Biochemist: A helical phenylalanine sits beside an exposed strand on our target, a bacterial acyl-CoA thioesterase. How does the minibinder meet it?

Target: MSAEPFLYPYTIGLHDSDAAGIIFSANLFRICHEAYAAMMDELGFSIGYLLKHRPFGVPLVHLDGDFMQPSRVGDHVTIEVRIVELNRSSYKVEYTLRTPDGTACARAATVHVVVDTKTYKSIPMPENFRAALSRHYLPE

Starting binder: HRDYRWDDTWDEVLKALRRALRAASSSRDAHRVKITVDIYEKGGGLYAHIRLQFYDGSSAEYIVRLN

In silico complex, binder last:
């Protein structure tokens, strides 16, 4: 069975937009964080679990985004979440916001490092976590 | 030292990014922008290096302490 993207449907709300009814770019990253958290929960590594039990940490070290076409309040989008790099101690996640016709209106990426929660030094990714992330591993 | 929680880091980065965007967007089209943020440690502090590239060719750059 092949890897596939994680799909997160979202409807742009008033709280996401500026006075003109267009999504504020910083809120795109908040929406991407919701999609990422939902993916992690599906994989059995929810953010709540990681914070409570601290088997390892996955701090954010980089994010980028390109806001190509503005979205408006009421727009239905799907956030496609893909793992595009899966390294020894880090992974890169890409997010594509698509309209129902399939057009990509925005993209984002985040980079996360796997760390020991006591020392905050990078560690090799645990094998069960790597296997989970592989379900959505679609390199560029 | 770096003594932060996962949620606190995202929240602080997004707060810093919102401030940067508002400061840079007073005379620019903030709806079409390329954004890059690198998070790093220096001298015991945690920092965000924010770079904004607007589609009109202009840019802005900020360094913000997160905690």

Structural biologist: The binder's second helix and first strand pack against that residue, F29, and the strand pairs with the target's backbone from V61 to F67. All structures and binding outcomes here are predictions, with no measured affinities behind them.

Biochemist: What comes of mutating the binder's D to E at position 7 and V to M at position 37?

Structural biologist: The pair is predicted to be harmless. In the first helix, E7 rests on target L51, which aspartate only grazed. M37 keeps valine's backbone pairing and packing with target L63. Without a gain, the starting design remains the current lead.

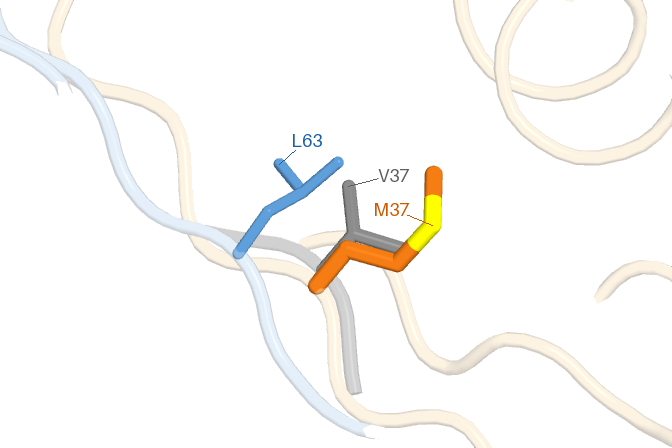
V to M at position 37 beside target L63, with the old side chain gray, the new orange and the target blue. In every panel, a dashed line is a polar contact in that particular model; a bond that most other predictions lack is treated as absent in the text.

Biochemist: And R to D at position 2 with D to I at position 7?

Structural biologist: Computed binding holds level. Position 2 loses a marginal touch on target Y120, while I7 lies against target L51, a hydrophobic match that brings no net gain.

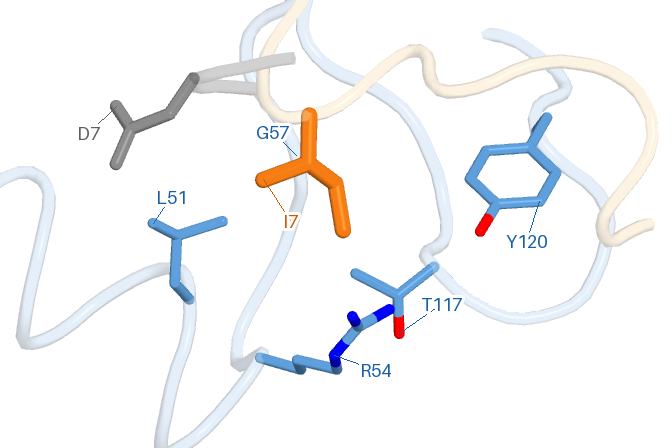
D to I at position 7 near target L51 and R54, with the old binder overlaid on the new pose.

Biochemist: What about K to R at position 34 and I to W at position 39?

Structural biologist: The modelled interface deteriorates. Yet R34 adds a salt bridge to target D66, and W39 extends the strand's packing to target H62 and L63. The contacts don't explain the loss, though tryptophan may be too bulky.

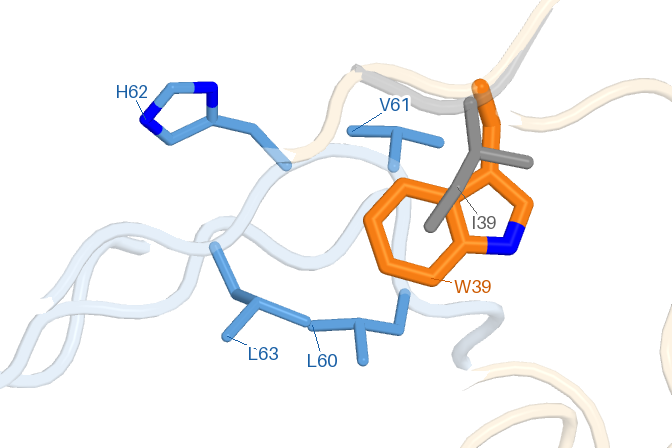
I to W at position 39 beside target L60 through L63.

Biochemist: R to I at position 2, with H to M at position 31?

Structural biologist: This candidate is computed to be neutral. I2 has no lasting contact. Loop position 31 trades a hydrogen bond to target D18 and packing on I22 for packing on target F24, perhaps an even exchange.

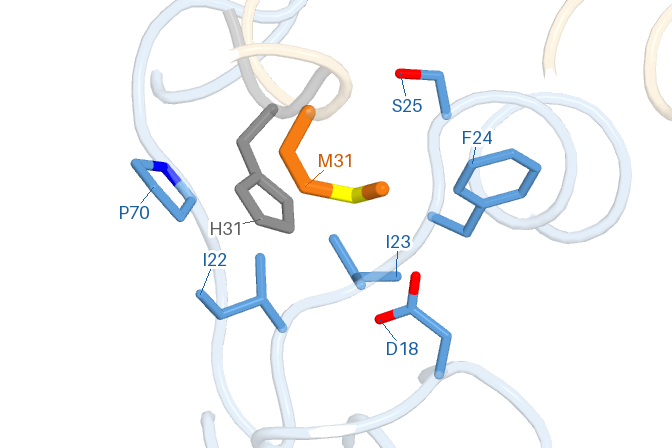
H to M at position 31 near target D18, I22 and F24.

Biochemist: How does W to A at position 10 fare with K to R at position 34?

Structural biologist: Together they are predicted to be harmless. In the second helix, alanine still touches target H33 but gives up F29, L60 and T110. The salt bridge from R34 to target D66 might compensate, but neither mutation is isolated.

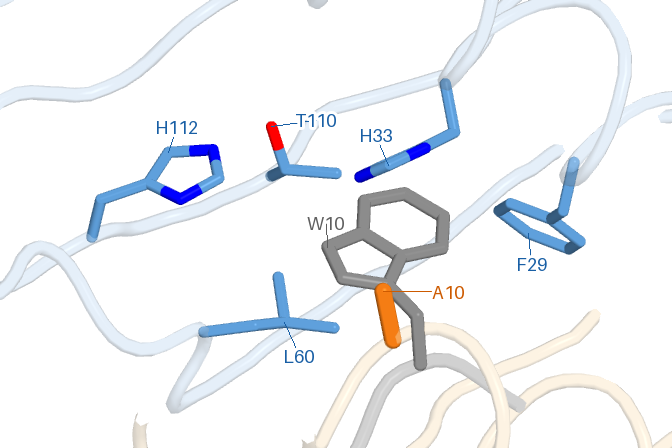
W to A at position 10 among target F29, H33, L60 and T110.

Biochemist: And V to K at position 33 with K to R at position 34?

Structural biologist: Computed binding hardly moves. K33 stays paired with target F67 and adds a hydrogen bond to target S25. R34 forms its salt bridge with target D66, while binder Y55 loses its hydrogen bond there.

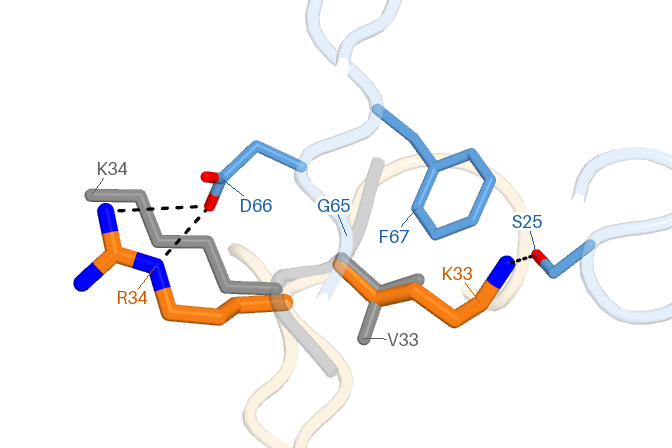
V to K at position 33 and K to R at position 34, with target S25, D66 and F67.

Biochemist: What about V to R at position 37 and D to V at position 38?

Structural biologist: Computed binding goes down sharply. These strand positions lose their hydrogen bonds to target H62 and the pairing and packing with L63. The binder shifts, and its V33 unpairs from target F67. Arginine may fit poorly against leucine, but either mutation could be responsible.

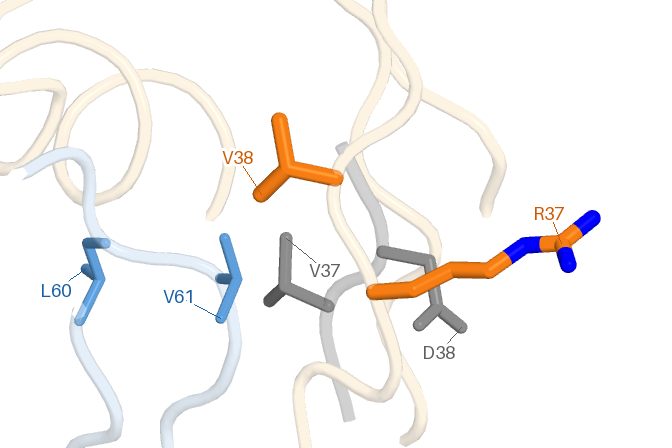
V to R at position 37 and D to V at position 38 near target L60 and V61, with the old binder overlaid.

Biochemist: W to F at position 6, plus R to K at position 18?

Structural biologist: The modelled interface is about as good as before. The smaller ring retains target P59 but lets go of I47, V58 and L60. K18 preserves the hydrogen bond to target N27 without arginine's close approach to positively charged target R30.

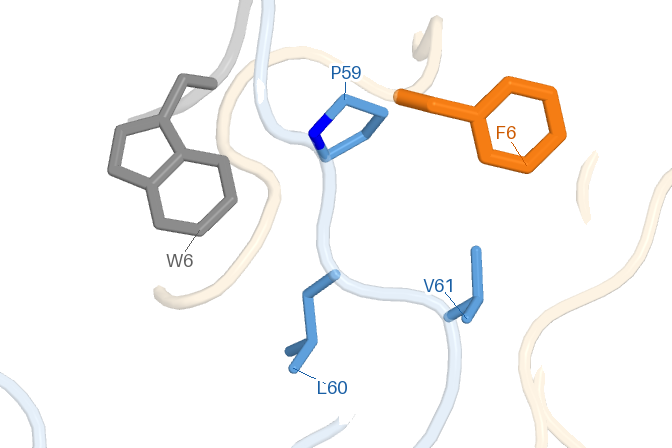
W to F at position 6 near target P59 and L60, with the old binder overlaid.

Biochemist: How about L to F at position 17 and L to R at position 21?

Structural biologist: That is predicted to be harmful. Position 17 exchanges target F29 for S25, and position 21 exchanges target F24 for I22. Both helix positions leave aromatic partners, which plausibly weakens the hydrophobic packing.

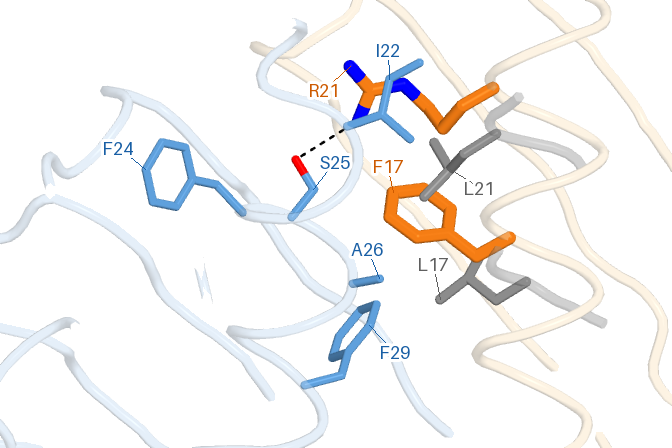
L to F at position 17 and L to R at position 21, with target I22, F24, S25 and F29.

Biochemist: And A to S at position 30 with I to S at position 39?

Structural biologist: The combination is computed to be unfavorable. Loop position 30 had little contact to lose. S39 keeps the strand pairing and hydrogen-bonds to target L60's backbone, but isoleucine's packing on target L60 and V61 disappears, the likelier cost.

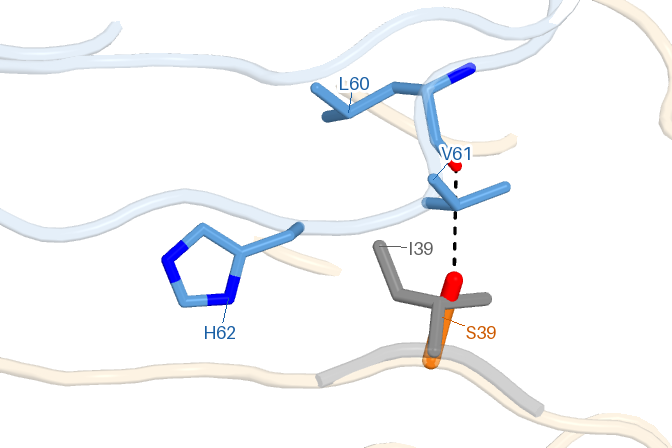
I to S at position 39 beside target L60, V61 and H62.

Biochemist: D to E at position 7, with K to Y at position 34?

Structural biologist: Computed binding stays about the same, even though E7 reaches target L51 and forms a salt bridge with target R54. Y34 lies against target D66, as lysine did, and adds G65.

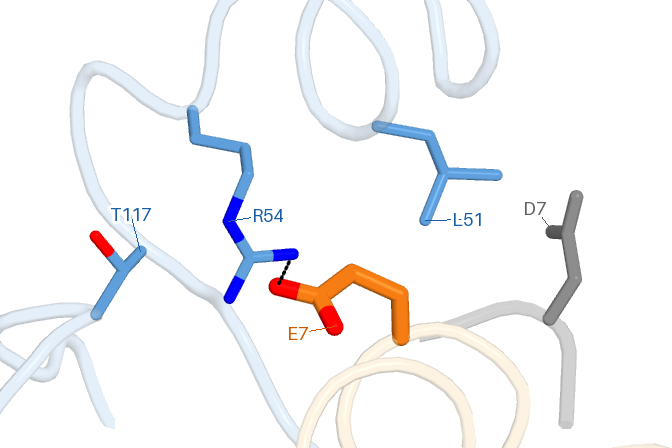
D to E at position 7 near target L51 and R54, with the old binder overlaid.

Biochemist: What of L to I at position 14 and L to Y at position 21?

Structural biologist: This candidate is predicted to be harmless. I14 covers target F29 and R30 as leucine did. Y21 moves from target F24 to I22, suggesting that this F24 contact is dispensable.

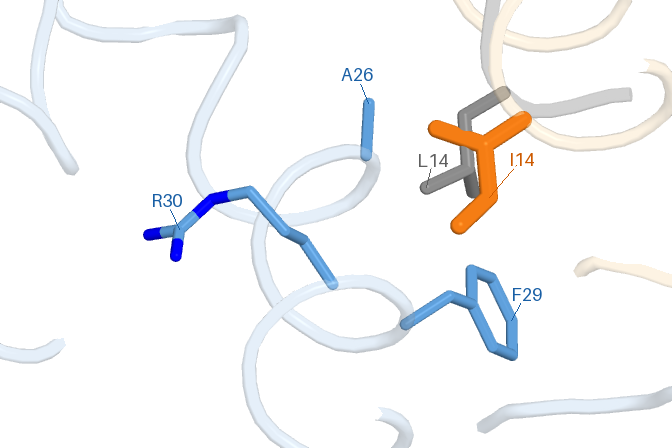
L to I at position 14 beside target A26, F29 and R30.

Biochemist: And I to V at position 35 with Y to E at position 55?

Structural biologist: The modelled interface improves, making this the current lead. V35 keeps target F29 and the pairing with G65 but leaves F67, while loop residue E55 drops the hydrogen bond to target D66. Elsewhere, binder D7 and W10 gain packing on target L51 and H112, respectively, and binder R32 and V33 lose hydrogen bonds. These contacts don't clearly explain the gain.

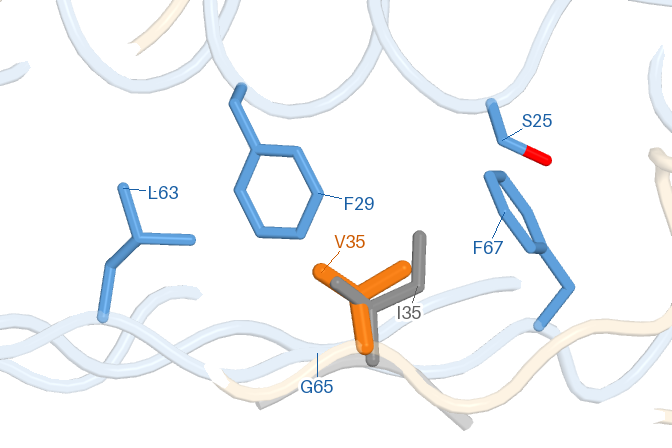
I to V at position 35 among target F29, G65 and F67.

Biochemist: On that background, Y to D at position 4 and W to L at position 6?

Structural biologist: The pair is computed to be neutral. Neither residue at position 4 holds onto the target. L6 keeps target Y120 and swaps P59 for T117, so a large ring seems optional here.

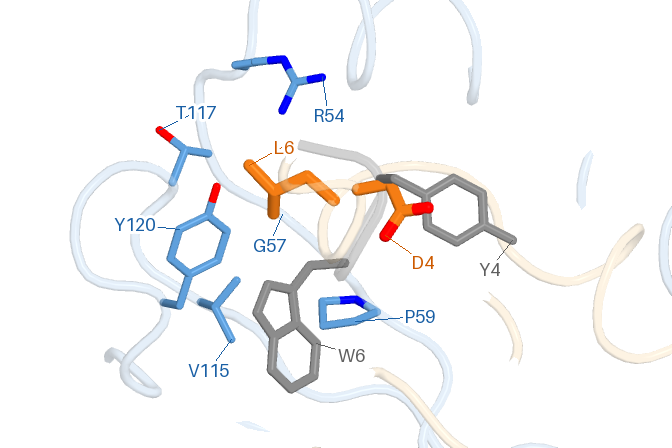
Y to D at position 4 and W to L at position 6, with target P59, T117 and Y120.

Biochemist: What about R to V at position 32 and K to R at position 34?

Structural biologist: Computed binding goes up, and both mutations join the current lead. Loop residue R32 only skimmed target M68 through P70, whereas valine settles against hydrophobic F67. R34 adds a salt bridge to target D66, despite the nearby positive charge of target R107, and binder V33 pairs with F67 again. Earlier candidates carrying R34 show no gain, so V32 or the combination may be what matters.

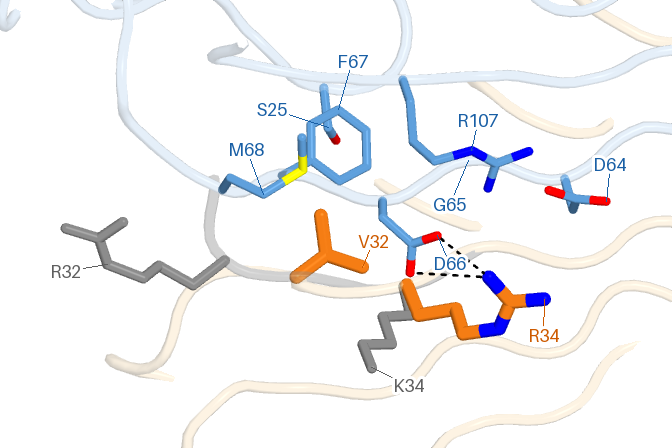
R to V at position 32 and K to R at position 34, with target D66, F67 and R107.

Biochemist: D to E at position 3, with R to E at position 18?

Structural biologist: That is predicted to be harmless, without displacing the current lead. E3 gains a backbone hydrogen bond to target Y120. E18 removes the like-charge encounter with target R30 but loses the hydrogen bond to N27, effects that may cancel.

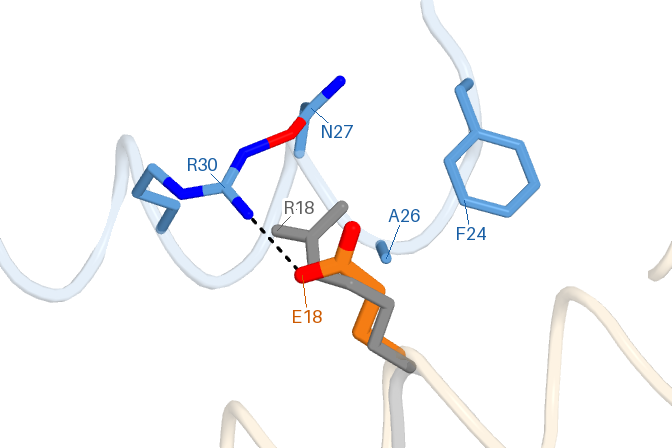
R to E at position 18 near target A26, N27 and R30.

Biochemist: And D to F at position 8 with I to V at position 39?

Structural biologist: Computed binding is essentially unchanged. F8 trades a backbone hydrogen bond with target L60 for hydrophobic contact with target I47, L50 and V58. V39 loses target L60 but still pairs and packs with V61.

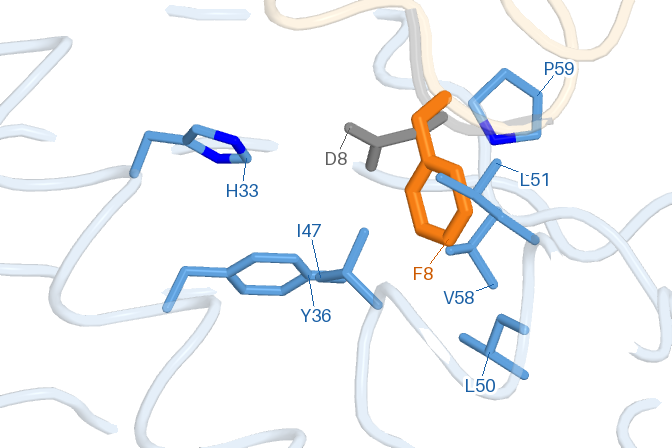
D to F at position 8 among target I47, L50 and V58.

Biochemist: Which design comes out best overall?

Structural biologist: The predictions favor the one carrying R to V at position 32, K to R at position 34, I to V at position 35 and Y to E at position 55.

Its sequence: HRDYRWDDTWDEVLKALRRALRAASSSRDAHVVRVTVDIYEKGGGLYAHIRLQFEDGSSAEYIVRLN

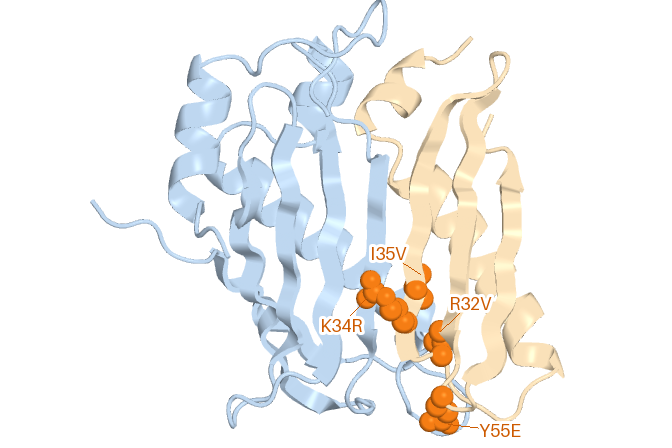
The final complex, with the target pale blue, the binder pale orange and mutated side chains as orange spheres.

Biochemist: So what does this target want from a binder?

Structural biologist: The predictions favor a strand paired with the target's through binder positions 33, 35, 37 and 39. Moderately sized hydrophobic side chains suit it: valine at 35, valine or methionine at 37, and isoleucine or valine at 39. Alongside them, binder V32 meets target F67, R34 meets target D66, and D38 meets target H62.

On the helix, they favor aliphatic residues at 14 and 17 against target F29. Binder W10 packs broadly, though alanine is tolerated alongside R34, and the first helix accepts varied substitutions.

They disfavor tryptophan or serine at 39, phenylalanine at 17 with arginine at 21, and above all arginine at 37 with valine at 38. Because the mutations come in pairs, each single-position preference remains an inference.